# Designing a minibinder against a RapZ C-terminal domain-containing protein

The target, a RapZ C-terminal domain-containing protein from a Saprospiraceae bacterium: MSDTGLKILVRSFSYKKRTLIDDTGHGIGFVFDMRAVDNPGRIEHMKVLSGQTAEVKTYLEDKTKMPSFLEHVKGLIDITVTNFLERGFSNLTINFGCTGGQHRSVYAAEWMNGYLVATYGVEVELVHLEKETWVRE

The starting design, a 72-residue minibinder: NKLSQAELNALYLKLFPQFEAAIKADDGERTTDLFRAIMKTLGEMGGKRAENRAKAVLQMFEDALAYLKANQ

The two are predicted to dock like this:
Amino acid sequence: MSDTGLKILVRSFSYKKRTLIDDTGHGIGFVFDMRAVDNPGRIEHMKVLSGQTAEVKTYLEDKTKMPSFLEHVKGLIDITVTNFLERGFSNLTINFGCTGGQHRSVYAAEWMNGYLVATYGVEVELVHLEKETWVRE
Amino acid sequence: NKLSQAELNALYLKLFPQFEAAIKADDGERTTDLFRAIMKTLGEMGGKRAENRAKAVLQMFEDALAYLKANQ
């Protein structure tokens, strides 16, 4: 394709488990700290679930400031993505962090992936950096 | 007559938030009407970005129908 377009890397990570690395060579990009949103992981049965699960999603959407936080994130992202599409930039990275890298950051990254594809039709690579160490069972 | 690519893109961006709102409101009839309008708009646009949007919208529509069915 003559226009490879903008490819966006969306990552979730843990502030306790890692320091982000510039995987694209185009800078670390945005880093959003999701620790201001109430932590589902303090609820016993949710500790072993991830931000990909319906129960954790519903909790974050209904009982926390996640929707309000993401509305503001969306505003910043819209400015940047619109600009990059007009100028023909090839890469943008958007990172979401929380303490464990399992609930809040994962939810936000999933939401951003869906938002970017539905709104802009751009190619998105979604990576949950801590997935191999999520608490299970 | 036919809309330009820019006009089709603007129409999509106008319809998509309404589609999201209809899903959130559990308004199955409006969700379906908006789904149809969106898919027609994306079909007229064509191309990779329209295809990616269409896949996302279809998945959202299927999820919305499944939710409504499960909560009857």

The site is the C-terminal end of a target helix, where Ala118, Thr119 and Tyr120 lead into a loop at Gly121. A helix's last turn leaves backbone carbonyls exposed, which suits hydrogen-bond donors and positive charge.

From binder helix 1, Tyr12 hydrogen-bonds to the backbone of target Ala118, and Phe16 rests against the same residue. From binder helix 3, Arg49, Asn52 and Arg53 bond to the target backbone at Tyr120, Gly121 and Thr119, respectively, while Ala56 meets target Ala118.

All structures and outcomes here are computed predictions of the interface, with no experiment behind them. Changes always refer to the binder, and each candidate is compared with the parent sequence, meaning the best design so far.

## 1. Arg49Glu

Arg49Glu is predicted to destabilize the complex severely. In the parent, this helix 3 arginine bonds to the backbone of target Tyr120 and lies against Gly121. With glutamate, the binder has no reliable placement. A carboxylate cannot donate that hydrogen bond, and its charge probably suits the electronegative helix end poorly.

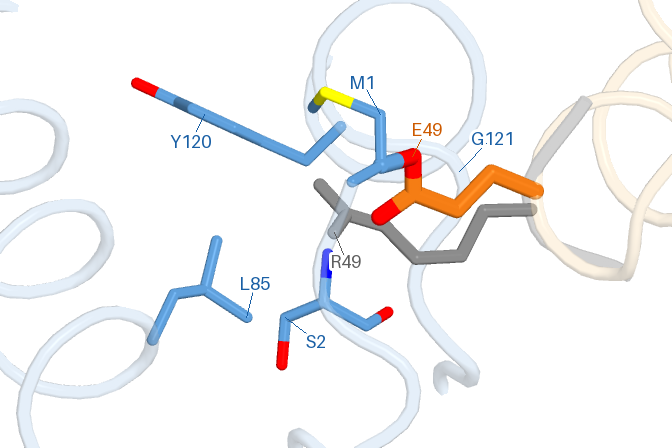
Arg49Glu, with the old side chain in gray, the new one in orange, and target residues including Leu85, Tyr120 and Gly121 in blue. The close-ups each come from a single predicted structure, whose polar contacts are dashed; the text counts only contacts that most of the models share.

## 2. Arg49Val/Arg53Met

With Arg49Val/Arg53Met, predicted binding is greatly reduced. These arginines sit a turn apart and bond to the backbone of target Tyr120 and Thr119. Neither hydrophobic replacement can do that, which may be why no convincing complex forms. Since they change together, the cost of each is unknown.

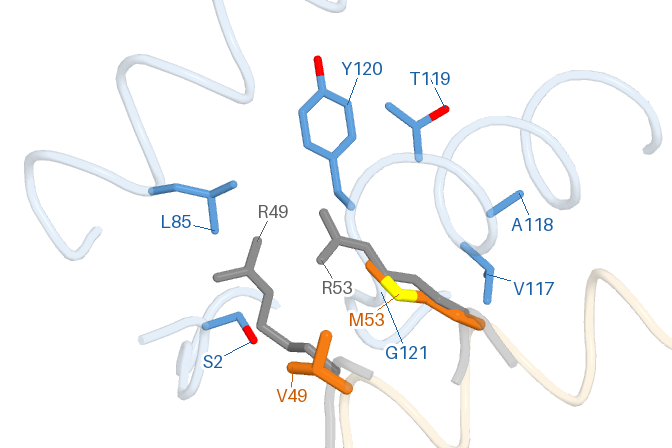
Arg49Val/Arg53Met beside target Val117 through Gly121.

## 3. Lys48Tyr/Asn52Tyr

The Lys48Tyr/Asn52Tyr candidate is predicted to bind far worse. Binder Lys48 only grazes target Glu123, whereas Asn52 hydrogen-bonds to Glu123 and the Gly121 backbone. Rigid rings may fit badly along this loop, but the variant's position is too uncertain to show which tyrosine is responsible.

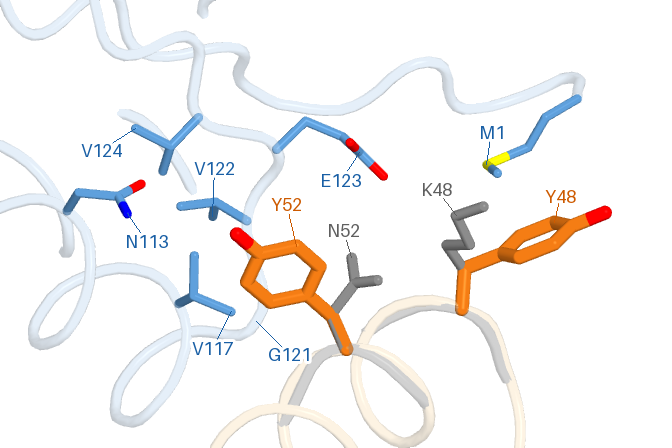
Lys48Tyr/Asn52Tyr laid onto the parent's pose, near target Gly121, Val122 and Glu123.

## 4. Arg49Asn/Arg53Met

Arg49Asn/Arg53Met is expected to hurt badly. The arginines that reach the backbone of target Thr119 and Tyr120 are gone again, and so is any well-defined docking. Asparagine can donate hydrogen bonds but is short and neutral. It evidently cannot rescue a design carrying Met53, though its own effect is not isolated.

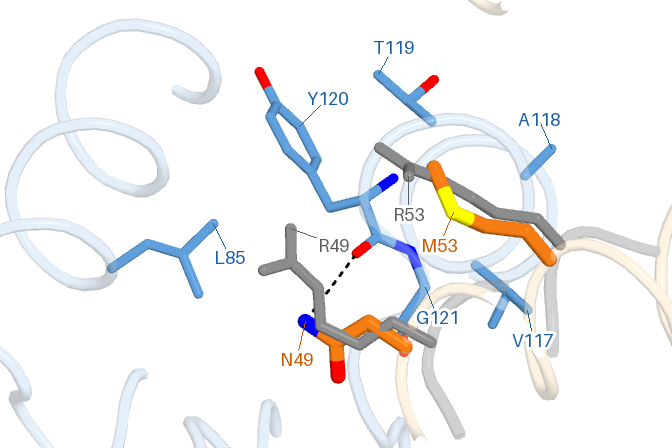
Arg49Asn/Arg53Met with target Thr119, Tyr120 and Gly121.

## 5. Lys48Phe/Ala56Arg

Lys48Phe/Ala56Arg is predicted to be very harmful. Binder Lys48 is peripheral, but Ala56 sits directly against target Ala118, so a long, charged side chain at that nonpolar contact is a plausible problem. The variant gives no trustworthy arrangement in which to check this, and the starting design remains the parent.

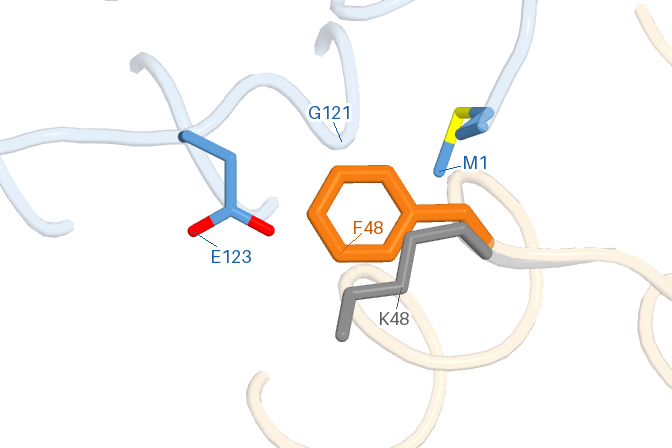
Lys48Phe superimposed on the parent's pose, with target Met1, Gly121 and Glu123.

## 6. Ala56Tyr

Ala56Tyr is predicted to stabilize the complex. Where alanine reaches only target Ala118, the tyrosine spreads over Gly114, Val117 and Ala118. Glycine and alanine leave a shallow patch on a helix, and covering it with a ring probably explains the gain.

Elsewhere, binder Asn52 loses its hydrogen bond to target Glu123, and Arg53 no longer leans on target Tyr120. Even so, Tyr56 is carried forward.

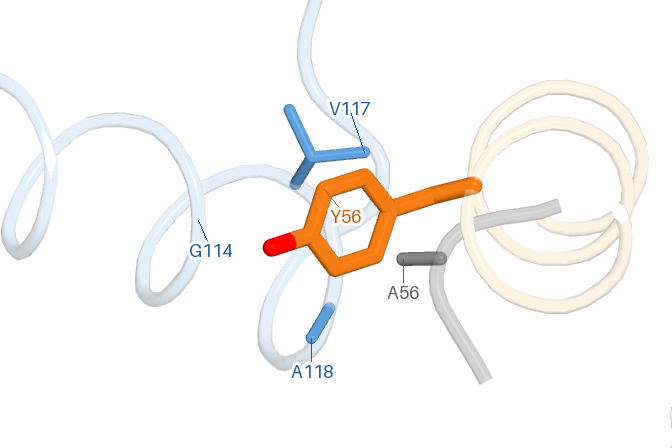
Ala56Tyr facing target Gly114, Val117 and Ala118.

## 7. Arg49Lys

Predicted binding is reduced by Arg49Lys. In the current parent, Arg49 contacts target Thr4 and Gly121. Lysine contacts Tyr120 and Gly121 instead, and binder Tyr56 slips off target Ala118. The charge is preserved, so arginine's longer reach or flat guanidinium group seems to matter too.

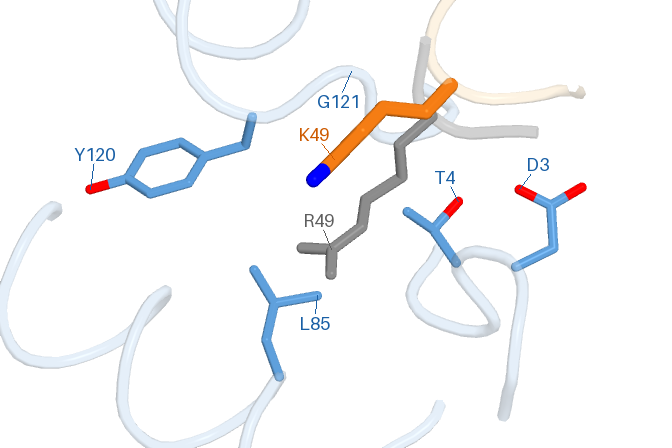
Arg49Lys among target Thr4, Tyr120 and Gly121.

## 8. Tyr12Phe/Arg53Leu

Tyr12Phe/Arg53Leu is predicted to destabilize the complex greatly. In the parent, Tyr12 bonds to the backbone of target Ala118, and Arg53 to that of Ala118 and Thr119. The replacements offer nonpolar bulk without side-chain donors, and the binder finds no dependable position. Losing those bonds is the likely cause, although the blame cannot be divided.

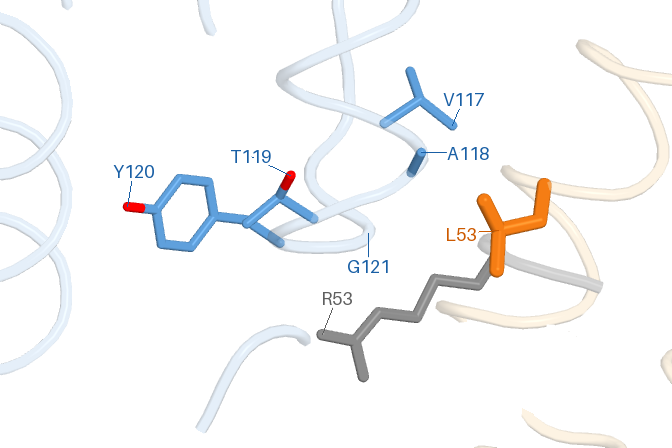
Arg53Leu next to target Ala118, Thr119 and Gly121.

## 9. Lys48Asn

Lys48Asn leaves predicted binding essentially unchanged. The lysine lies against target Thr4 in this parent, while asparagine makes no lasting contact with the target. That edge contact apparently contributes little. With nothing gained, the parent sequence keeps Lys48.

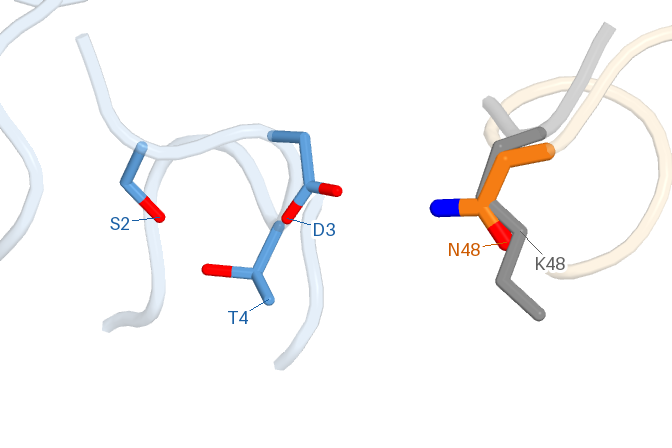
Lys48Asn near target Ser2, Asp3 and Thr4.

## 10. Arg49Met/Arg53Gln

The Arg49Met/Arg53Gln candidate is predicted to bind much worse. Methionine could in principle mimic Arg49's packing against target Thr4 and Gly121, and glutamine could donate to the target backbone as Arg53 does. Yet no credible complex emerges, suggesting that at least one position needs arginine's charge or geometry.

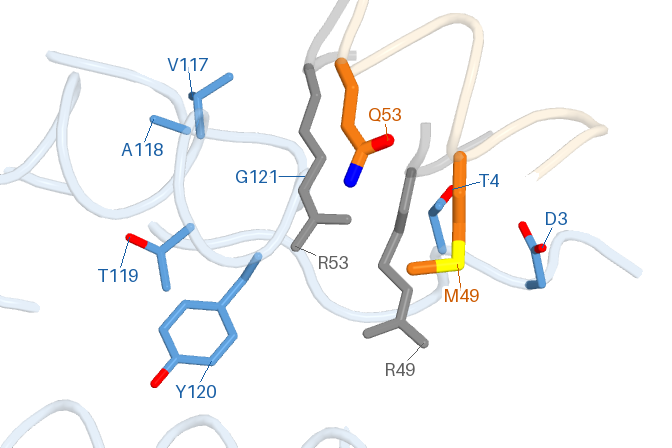
Arg49Met/Arg53Gln laid onto the parent's pose, with target Thr4 and Val117 through Gly121.

## 11. Asn52Arg/Met60Tyr

With Asn52Arg/Met60Tyr, predicted binding is improved. Arg52 keeps asparagine's backbone hydrogen bond and packing at target Gly121, and extends along Glu123. A long, positive side chain is a sensible match for that acidic neighbor.

Farther along helix 3, neither Met60 nor Tyr60 touches the target consistently. The contacts therefore point toward position 52, but this pair cannot establish that. Both changes enter the parent sequence.

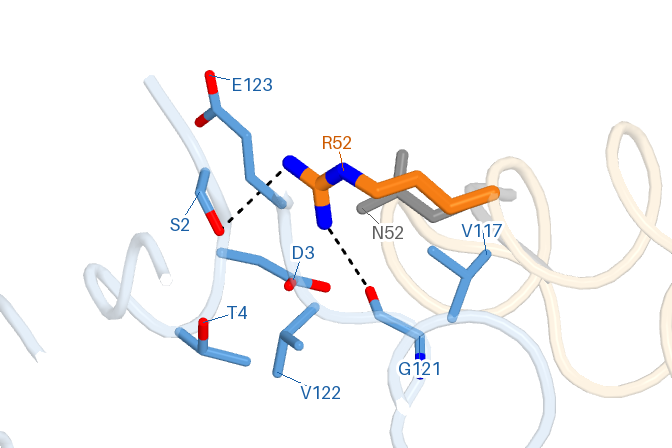
Asn52Arg with target Asp3, Gly121 and Glu123.

## 12. Tyr12His/Tyr56Ala

Tyr12His/Tyr56Ala is predicted to bind far better. His12 retains the hydrogen bond to the backbone of target Ala118 without tyrosine's packing there. Ala56 gives up target Gly114 but still meets Val117 and Ala118.

The new contacts appear elsewhere on helix 1: binder Leu13 gains target Tyr120, and Phe16 gains target Tyr115 and Thr119. Meanwhile, binder Lys48 leaves target Asp3, and Arg52 stops packing against Gly121.

The smaller side chains may let helix 1 settle closer. Because Tyr56 was favorable in candidate 6, either its value depends on its neighbors or His12 outweighs its loss. Both changes are kept.

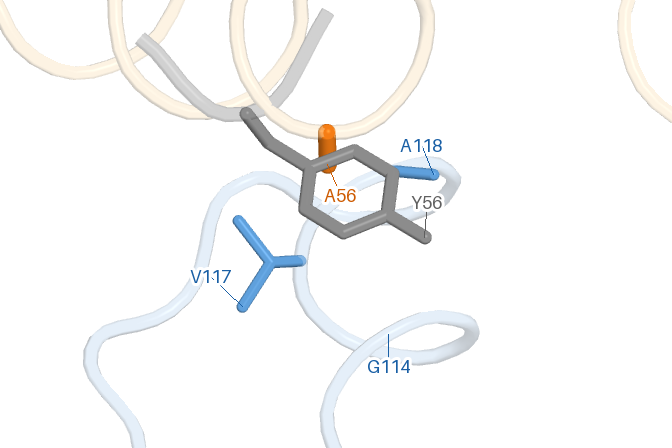
Tyr56Ala facing target Gly114, Val117 and Ala118.

## 13. Arg52Gln/Arg53Tyr

Arg52Gln/Arg53Tyr is expected to hurt severely. By now, binder Arg52 forms salt bridges with target Asp3 and Glu123 as well as bonding to the Gly121 backbone, while Arg53 bonds to the backbone of target Thr119. The variant cannot be placed with any certainty, plausibly because neutral replacements give up the attraction to both the acidic residues and the helix end.

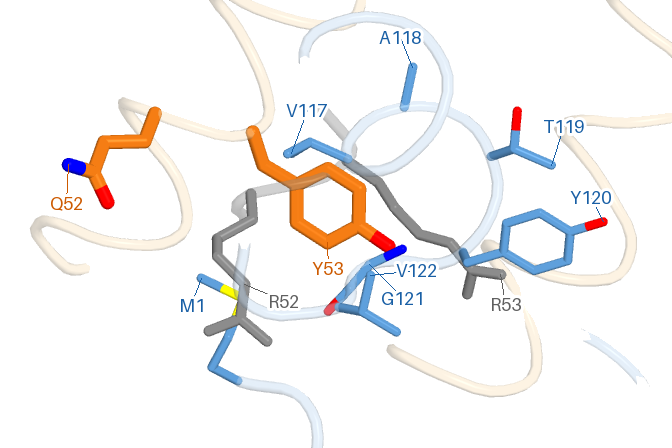
Arg52Gln/Arg53Tyr beside target Val117 through Val122.

## 14. Leu13Ile/Phe16Leu

Predicted binding is sharply reduced by Leu13Ile/Phe16Leu. On helix 1, Ile13 keeps target Thr119 but loses Tyr120, and Leu16 keeps target Ala118 and Thr119 but loses Tyr115. Binder Glu20 also loses its salt bridge to target Lys74 and its contact with Tyr115, and binder Val57 parts from Ala118.

Helix 3 picks up contacts, including a hydrogen bond from Tyr60 to the backbone of target Gly114, but they do not compensate. Reaching the target's tyrosines seems to depend on side-chain shape as well as hydrophobicity.

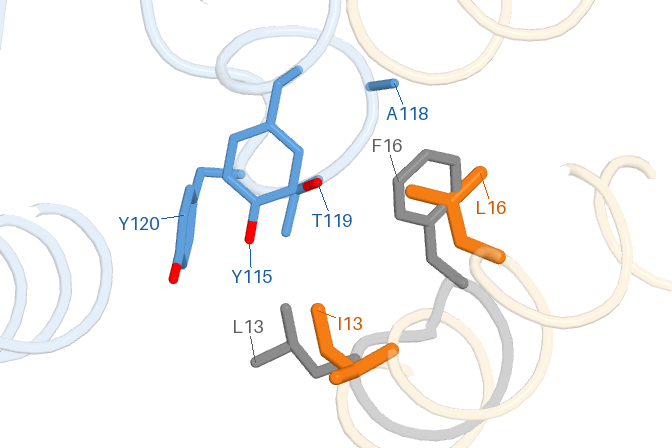
Leu13Ile/Phe16Leu with target Tyr115, Ala118, Thr119 and Tyr120.

## 15. Phe16Leu/Arg52Tyr

Phe16Leu/Arg52Tyr is predicted to be very harmful. Tyr52 lies against target Ser2, Gly121, Val122 and Glu123, but lacks arginine's salt bridges and backbone bond. Leu16 again misses target Tyr115, and binder Leu13, Glu20 and Val57 lose packing much as in candidate 14. That repetition suggests Phe16 helps seat its neighbors, although Phe16Leu is not tested alone.

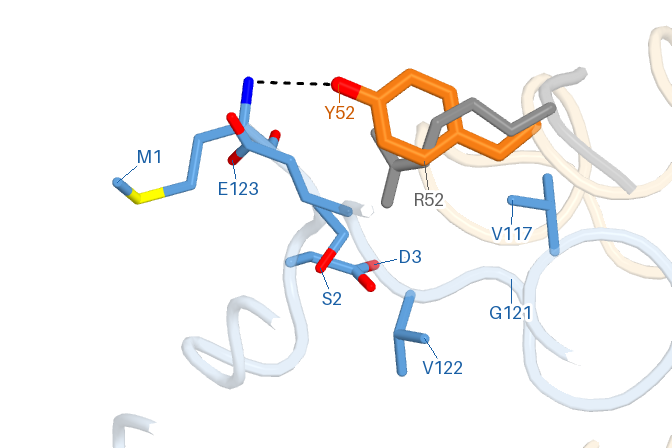
Arg52Tyr near target Ser2, Asp3 and Gly121 through Glu123.

## 16. Arg52His/Ala56Leu

Arg52His/Ala56Leu is predicted to destabilize the complex strongly. Histidine is short and mostly neutral, a poor substitute for the arginine bridging target Asp3 and Glu123. Leucine adds bulk against target Val117 and Ala118, but tyrosine fitted there in an earlier parent, so size alone is a doubtful explanation. No reliable complex is available to settle the matter.

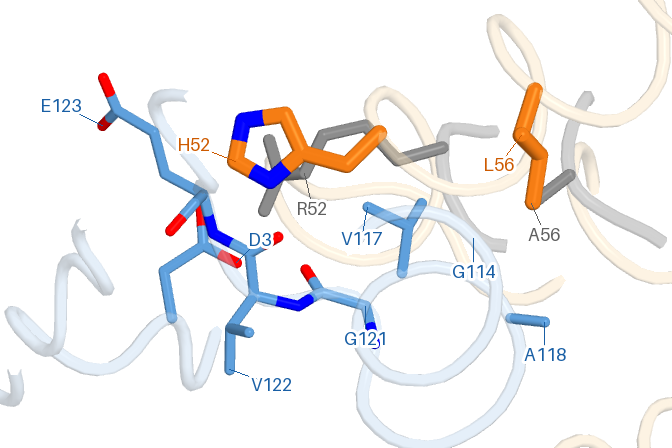
Arg52His/Ala56Leu with target Asp3, Val117, Ala118 and Glu123.

## 17. Arg52Asn

The reversion Arg52Asn is predicted to bind far worse. The salt bridges to target Asp3 and Glu123 disappear, and asparagine merely brushes Val117. It does not even recover the bond to the Gly121 backbone that it makes in the starting design. This single change isolates Arg52 as important to the current modelled interface.

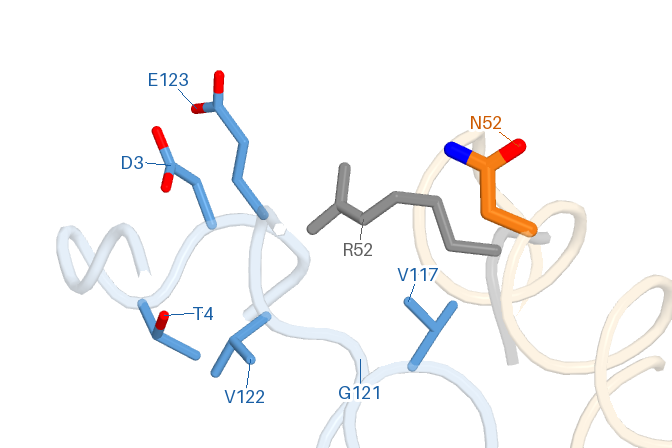
Arg52Asn among target Asp3, Val117, Gly121 and Glu123.

## 18. Arg52Ala

Arg52Ala greatly reduces predicted binding. Alanine makes only glancing contact with target Val117 and replaces none of arginine's polar interactions. A short polar residue and a short nonpolar one thus fare alike, which suggests that this position needs both reach and positive charge.

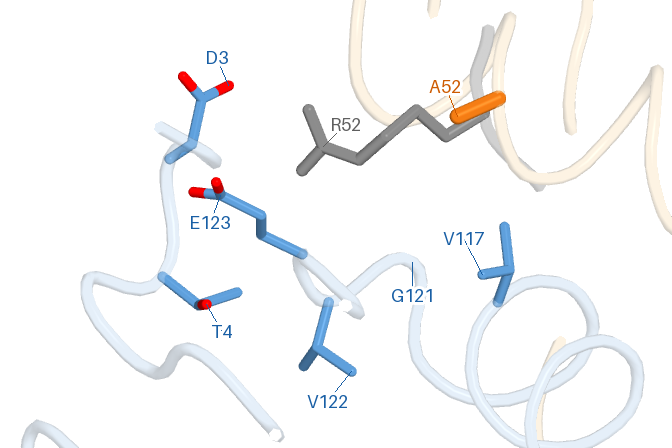
Arg52Ala beside target Asp3, Val117, Gly121 and Glu123.

## 19. Val57Leu

Val57Leu is expected to hurt considerably. Valine on helix 3 nestles against target Ala118, whereas leucine holds no consistent target contact despite being larger. The compact, beta-branched shape may fit better, though the lost contact alone hardly explains so large an effect. Val57 stays.

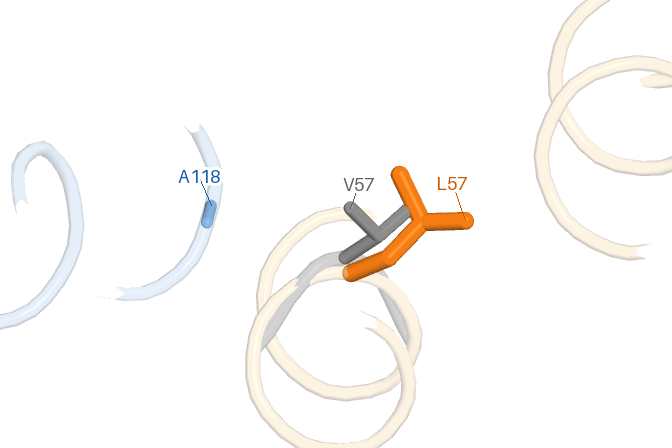
Val57Leu opposite target Ala118.

## The resulting design

The best design overall is candidate 12: NKLSQAELNALHLKLFPQFEAAIKADDGERTTDLFRAIMKTLGEMGGKRAERRAKAVLQYFEDALAYLKANQ

It differs from the start by Tyr12His/Asn52Arg/Met60Tyr, with position 56 back at alanine. It is predicted to bind far better than the starting design, and its interface is modelled with confidence.

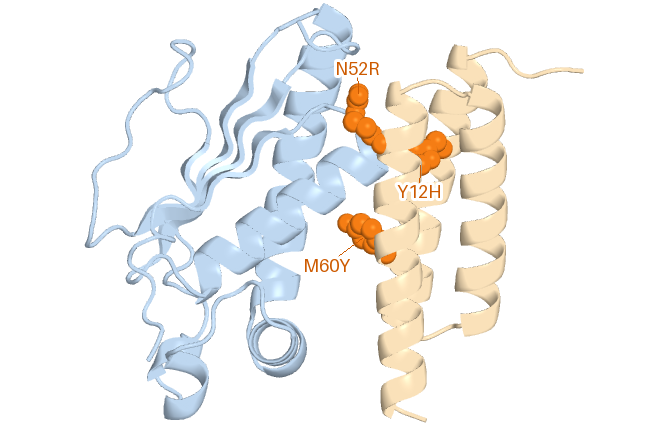
The whole final complex, with the target in pale blue, the binder in pale orange, and side chains that differ from the start as orange spheres.

## What this target wants from a binder

The predictions favor hydrogen-bond donors around the end of the target helix. Binder His12, Arg53, Arg49 and Arg52 engage the backbone of target Ala118, Thr119, Tyr120 and Gly121, respectively, and Arg52 also pairs with target Asp3 and Glu123. Single changes support arginine at 49 and 52, while the evidence for Arg53 comes only from paired changes.

They also favor closely fitted packing along that helix: binder Leu13 against target Thr119 and Tyr120, an aromatic Phe16 reaching target Tyr115, and compact Ala56 and Val57 over target Ala118. Position 56 can take tyrosine in some settings, but the best combination has alanine together with His12. Binder Glu20 pairs with target Lys74, and Tyr60 covers target Gly114 and Ala118 while bonding to the Tyr115 backbone, though neither is tested separately. Binder Lys48 appears dispensable.

On this evidence, avoid acidic, neutral or shorter replacements for the interface arginines, and be wary of conservative-looking swaps: Arg49Lys, Val57Leu and Leu13Ile/Phe16Leu all reduce predicted binding.